The binder covers a surface of a DUF4388 domain-containing protein from Chloroflexota that is formed by several strands, their neighbouring loops and part of a helix. All structures and binding effects described here are computed predictions, not measurements.

The target sequence is: MSDSPHNDPQVERLKTLMGRLQNGHLRITGLFPEERLYKSLAVFGDDAGAMFMLIGEHDGAYAIFEASQYNEWSFHSGHSSLEGALNEMRDFRLKRIS

The starting design, a helical minibinder of 88 residues, is: LAREVERLIEAMRRGFEESAEEALRLADRLIAAIEAAPDPAARRELERLLRRVKNGWGEAWFYSPNRPPGEEPPEVRELRVYIWRALR

Predicted starting complex, target first:
Amino acid sequence: MSDSPHNDPQVERLKTLMGRLQNGHLRITGLFPEERLYKSLAVFGDDAGAMFMLIGEHDGAYAIFEASQYNEWSFHSGHSSLEGALNEMRDFRLKRIS
Amino acid sequence: LAREVERLIEAMRRGFEESAEEALRLADRLIAAIEAAPDPAARRELERLLRRVKNGWGEAWFYSPNRPPGEEPPEVRELRVYIWRALR
């Protein structure tokens, strides 16, 4: 929870993005017709609060989702391990916020 | 450009490896169009299209039935990161 003023647009954006989660999960229908349900494991952001990414897990695979300009989570990359996903976050200099 | 993006997405569903050259070519065209965009609304729409290429590319690779075991290949990651940096 931020100590920032109530009208901070980045705080409102994050609230909207987290509101997309249902019981800690993202329901995603992507490129392929099968809907996938990803368990949210961690959310990351940059220092400016301009970028948010989420690691989700489905069926032993780890997906990174990025916040779109429409405040929705969009598939960014897939990883066979949590370590791989965490390395991607480190490479992009993102810090865990949730 | 929107129709071309949707055709590329459909092609990615059918064959990821066969889509690589077209994906790069379309991404380069979109990046150039974004740099030349005449107003913010045009820029936002072009960025939406480029993001759709990136998201489709990453998802098509990862869920491809012929995906090799192990780490994401450097060429797959390179295109994804190339596009992502243009969008940030």

Each mutant is made from, and compared with, the best design so far, called the reference.

## E59F and V81W

Binder E59, in helix 3, lies against target G30, L31, F32 and F75, forming a hydrogen bond to the L31 backbone and a salt bridge to R36. Binder V81, in helix 4, grazes target F92. Predicted binding after these edits deteriorates sharply. No reliable pose emerges; lost polar bonds and added bulk are both plausible causes.

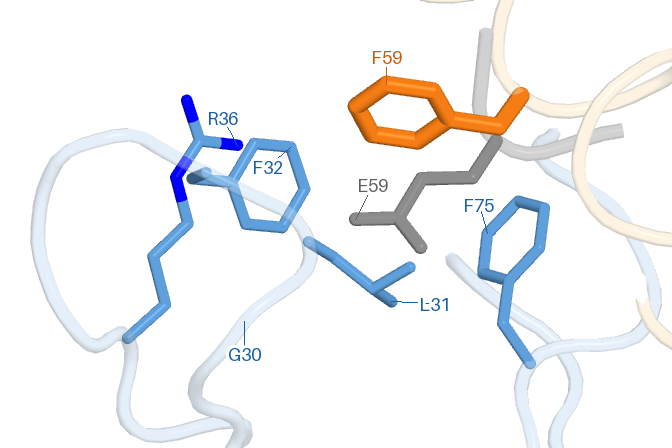
E59F, with the old side chain gray, the new one orange, and target G30, L31, F32, R36 and F75 blue. Here and below, any dashes link polar atoms that lie close in one sampled model; the text goes by what most predictions agree on, which may be fewer bonds.

## R44T and F62Y

In helix 3, binder R44 brushes target Q69, while binder F62 rests on target A61, G78 and H79. The computed effect is unfavorable. The threonine makes no stable contact, and the tyrosine adds target S80 and hydrogen bonds to the backbone of target Y62 and H79. Helix 4, however, loses contacts with target H76 and M53, so accommodating the hydroxyl may shift the binder.

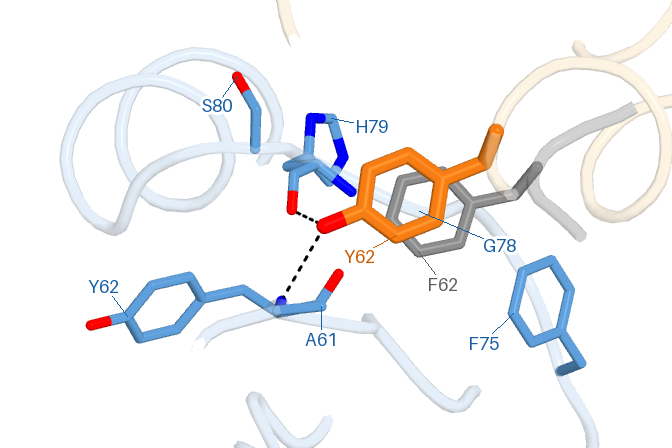
F62Y among target A61, Y62, G78, H79 and S80.

## K54N

Binder K54, in helix 3, forms a salt bridge with target E66. Against the target, the K54N form is predicted to perform worse than the reference. Its placement is uncertain, probably because a short, neutral amide cannot replace the charge pair.

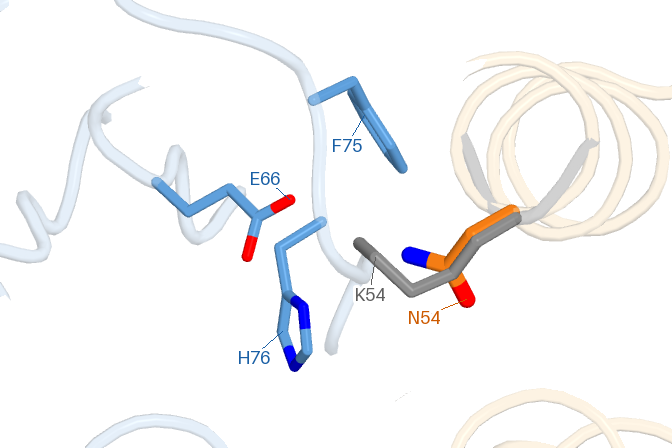
K54N, laid onto the reference pose, beside target E66, F75 and H76.

## A60L

Binder A60, in helix 3, just reaches target L31 and F32. According to the prediction, A60L makes the binder worse at holding the target. Leucine packs against both residues, but binder E59 loses its salt bridge to target R36, suggesting that the bulk displaces a more useful interaction.

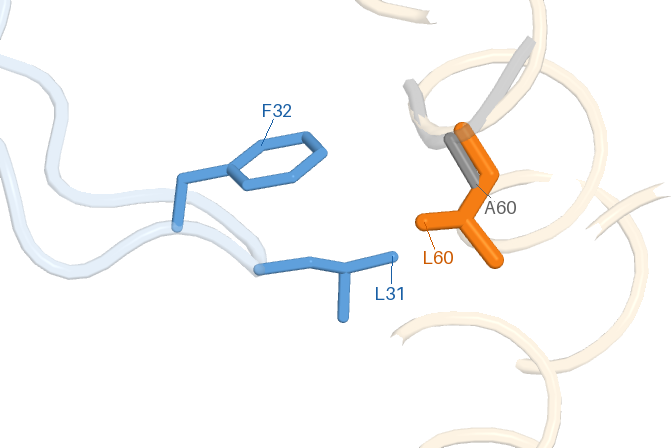
A60L beside target L31 and F32.

## R48N and G58F

In helix 3, binder R48 skims target Q69 and Y70, and binder G58 skims target F75. In modelled binding, this mutant is a large step backward. It has no dependable pose. A ring may not fit where glycine sits, although neither edit is tested alone.

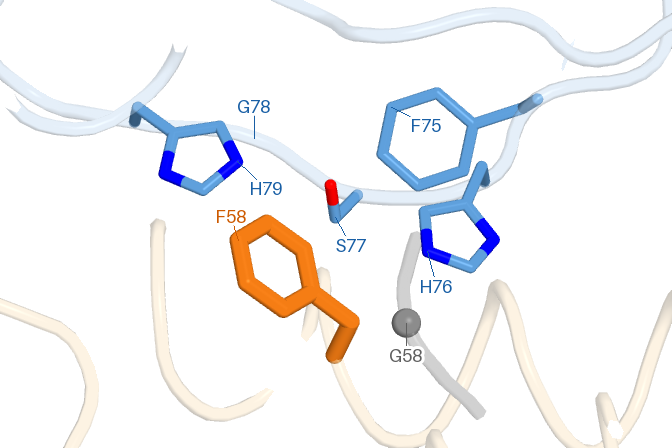
G58F beside the target strand from F75 to H79.

## I9M and R77Y

Binder I9, in helix 1, contacts target L31, and binder R77, in helix 4, forms salt bridges with target E88 and D91. Predicted binding improves, and this mutant becomes the reference. Methionine stays on L31, while tyrosine only grazes target E88 and F92, and binder E72 approaches the like charge of E88. These contacts do not explain the gain, and neither edit can be credited separately.

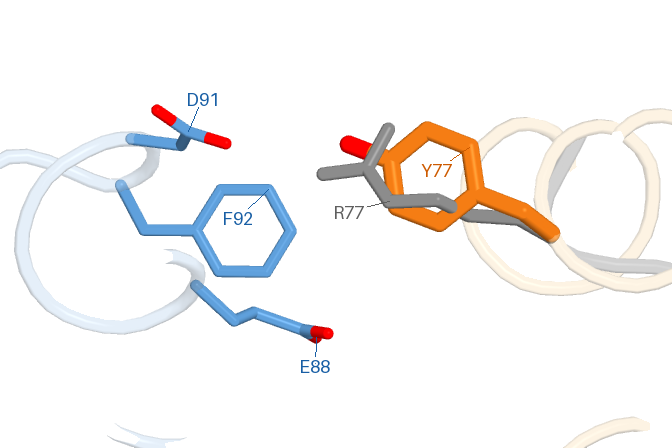
R77Y near target E88, D91 and F92.

## A60I and R80N

Binder A60 borders target L31 and F32. Binder R80, in helix 4, hydrogen-bonds to target H76, rests on S77 and forms a salt bridge with E88. The pair is computed to be strongly unfavorable. The binder cannot be placed reliably, which could reflect crowding by isoleucine, loss of the arginine's bonds, or both.

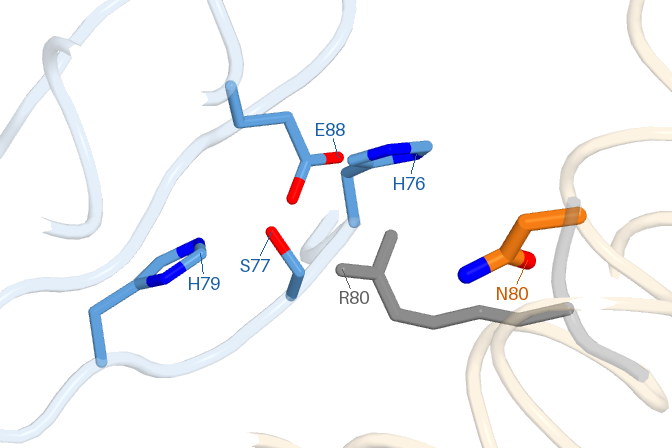
R80N, laid onto the reference pose, near target H76, S77, H79 and E88.

## R48S

Binder R48 makes only glancing contact with target Y70. The R48S form is expected to perform on a par with the reference and is not kept. Serine lightly touches target Q69 and Y70, and binder R88 leaves target M51. The arginine at position 48 seems to contribute little.

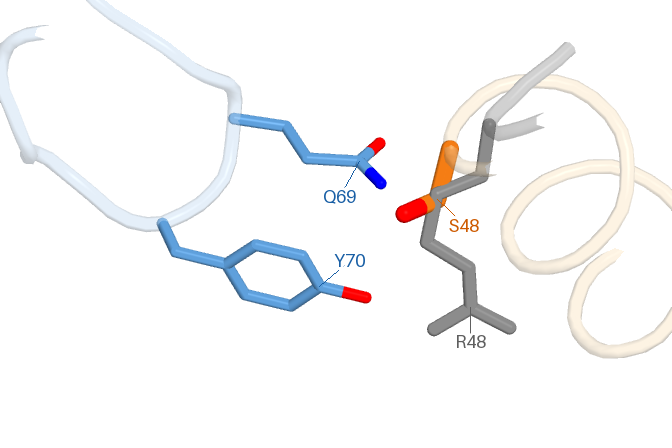
R48S near target Q69 and Y70.

## F62S

Binder F62 sits against target A61, F75, G78 and H79. According to the prediction, F62S makes the binder much worse at holding the target. No clear pose remains, presumably because small, polar serine cannot cover the patch beneath the ring.

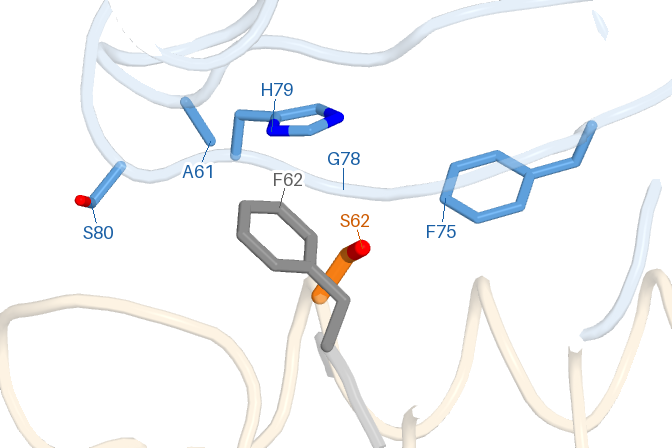
F62S with target A61, F75, G78, H79 and S80.

## R13L and N55D

Binder R13, in helix 1, lies on target L31 and F32 and hydrogen-bonds to the L31 backbone. Binder N55, in helix 3, brushes target E66, S74 and F75. In predicted binding, the pair is neither a gain nor a loss, and the reference stands. Leucine keeps the packing without the hydrogen bond, while aspartate bonds to target S74 and contacts F75. Binder R44 and E47 gain contacts around target Y70, but binder K54 loses its bonds to target E66 and H76, so the changes may cancel.

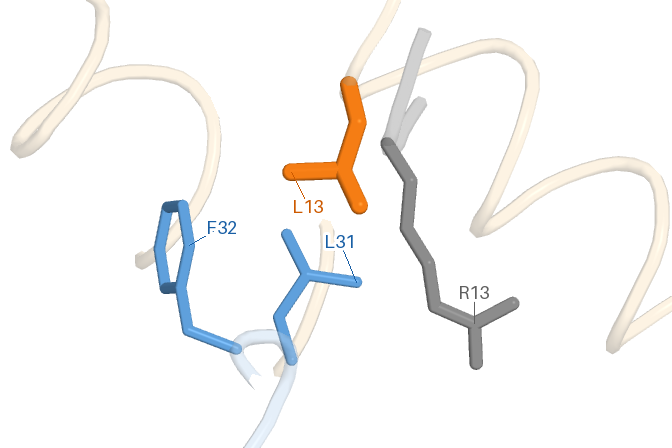
R13L beside target L31 and F32.

## F62H

Histidine replaces binder F62, which covers target A61, F75, G78 and H79. Modelled binding deteriorates greatly. The new ring retains only G78, and binder Y63 leaves target F75. A smaller, more polar ring appears to suit this patch poorly, despite new hydrogen bonds from binder E71 to target S80 and S81.

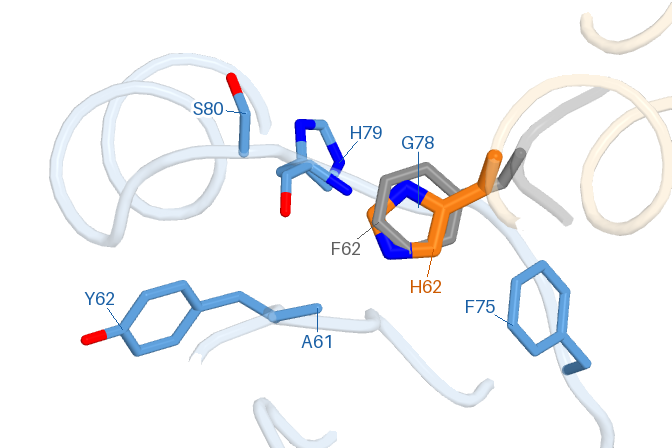
F62H among target A61, F75, G78 and H79.

## W61L and R88W

Binder W61, in helix 3, just reaches target G78, and the binder's terminal R88 rests on target M51. The predicted effect is strongly unfavorable. Leucine has no lasting target contact, the new tryptophan stays on M51, and binder W84 loses its hydrogen bond to target E66. Either edit might disturb the seating of helix 4, but the contacts hardly explain so large a drop.

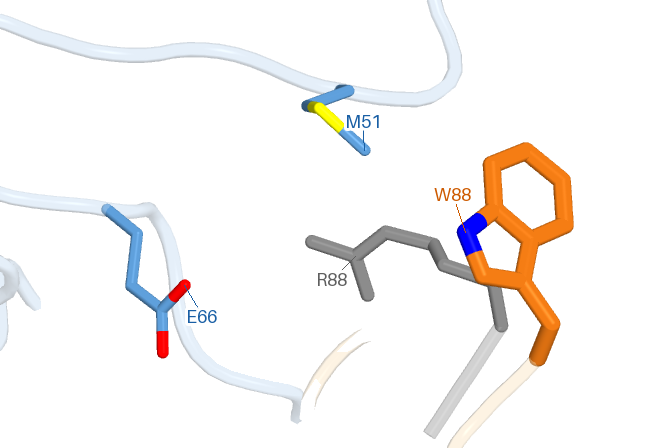
R88W with target M51 and E66.

## N55E

Binder N55 only lightly touches target E66, S74 and F75. The N55E form is predicted to perform better than the reference and replaces it. Glutamate packs against target S74 and hydrogen-bonds to it. Binder R44 and E47 engage target Y70, and binder R51 reaches target S68, although contacts with target H76, F32 and M51 lapse elsewhere. Unlike the aspartate-bearing mutant, this one retains the salt bridge from binder K54 to target E66, perhaps because the longer side chain reaches S74 more easily.

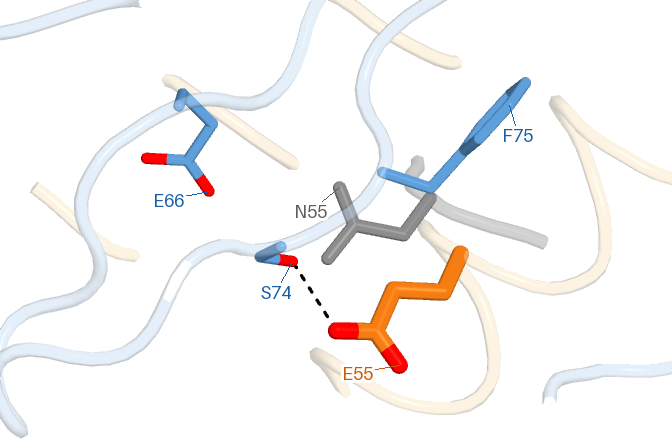
N55E beside target E66, S74 and F75.

## R80G

Binder R80 lies along target H76 and S77, bonding to H76 and pairing with E88. According to the prediction, R80G makes the binder far worse at holding the target. No trustworthy pose is found; glycine removes the side chain behind these interactions and may also loosen the helix.

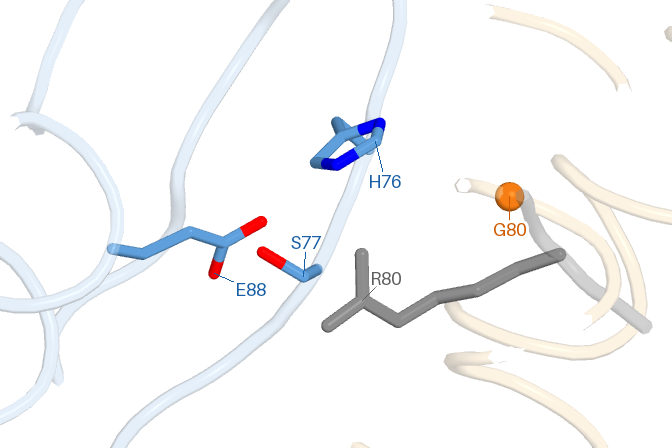
R80G with target H76, S77 and E88.

## R51S and A60L

Binder R51, in helix 3, forms a salt bridge with target E66, lies on S68 and S74, and hydrogen-bonds to Q69 and S74. Binder A60 grazes target L31. In computed binding, this is a large step backward. Serine makes no stable contact, while leucine packs against target L31 and F32 and binder R13 loses its packing there. Losing the arginine's network probably compounds the cost seen earlier for A60L alone.

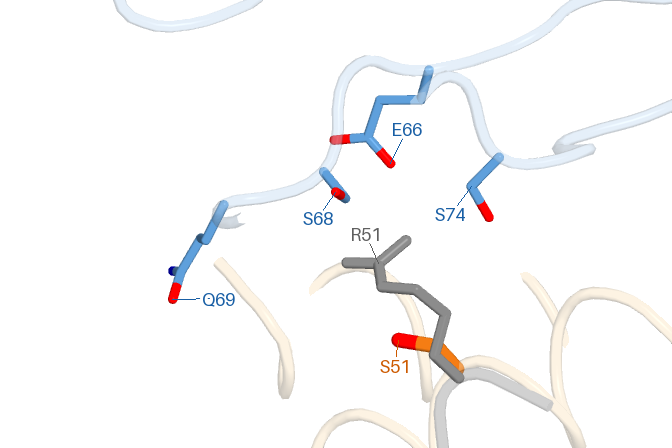
R51S near target E66, S68, Q69 and S74.

## N66D

Binder N66 lies in a loop without persistent target contact. Predicted binding after N66D remains comparable, and the edit is not kept. Aspartate also stays clear of the target, which likely explains the indifference.

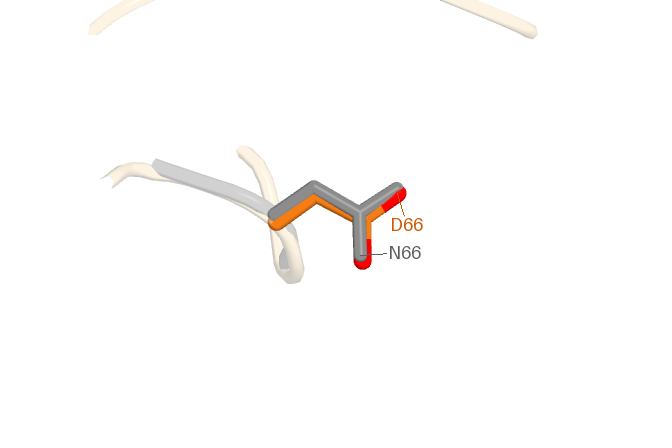
N66D, with no target residue close enough to be drawn.

## G56L

Binder G56, in helix 3, skims target L31. The modelled effect of G56L is unfavorable. Leucine packs against L31, and some contacts form elsewhere, but binder R13 leaves target F32 and hydrogen bonds to target Y70 and S74 are lost. The added bulk may nudge the helices out of position.

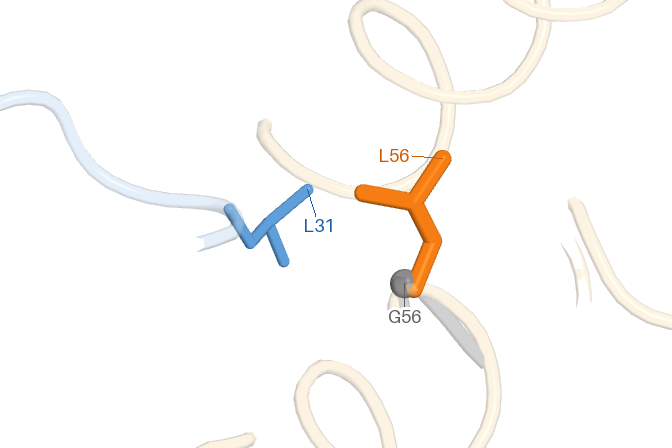
G56L beside target L31.

## The resulting interface

The best design carries I9M, R77Y and N55E. It is predicted to bind far better than the starting design, with a confidently modelled interface.

Its sequence is: LAREVERLMEAMRRGFEESAEEALRLADRLIAAIEAAPDPAARRELERLLRRVKEGWGEAWFYSPNRPPGEEPPEVYELRVYIWRALR

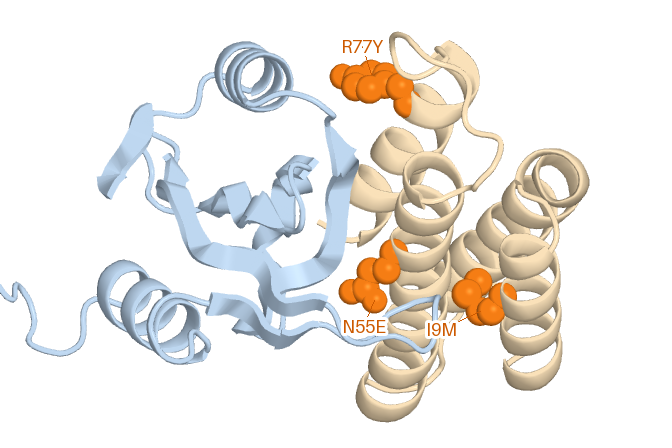
The final complex, with the target pale blue, the binder pale orange, and side chains that differ from the start as orange spheres.

The predictions favor long, charged side chains facing the target's polar residues: binder R51 and K54 at target E66, binder E55 at target S74, binder R80 at target H76 and E88, and probably binder E59 at target R36. At binder position 62, they prefer phenylalanine to serine, histidine and probably tyrosine. Binder M9, M12, R13 and Y63 cover target L31 and F32, while binder W84 lies across target M51, M53, H76 and F92; the roles of M12, Y63 and W84 rest on modelled contacts alone.

The predictions argue against shortening binder K54, R80 and probably R51, and against adding bulk at binder G56, A60 and possibly G58. Extra hydrophobic contact near target L31 does not appear to repay the surrounding interactions it disturbs.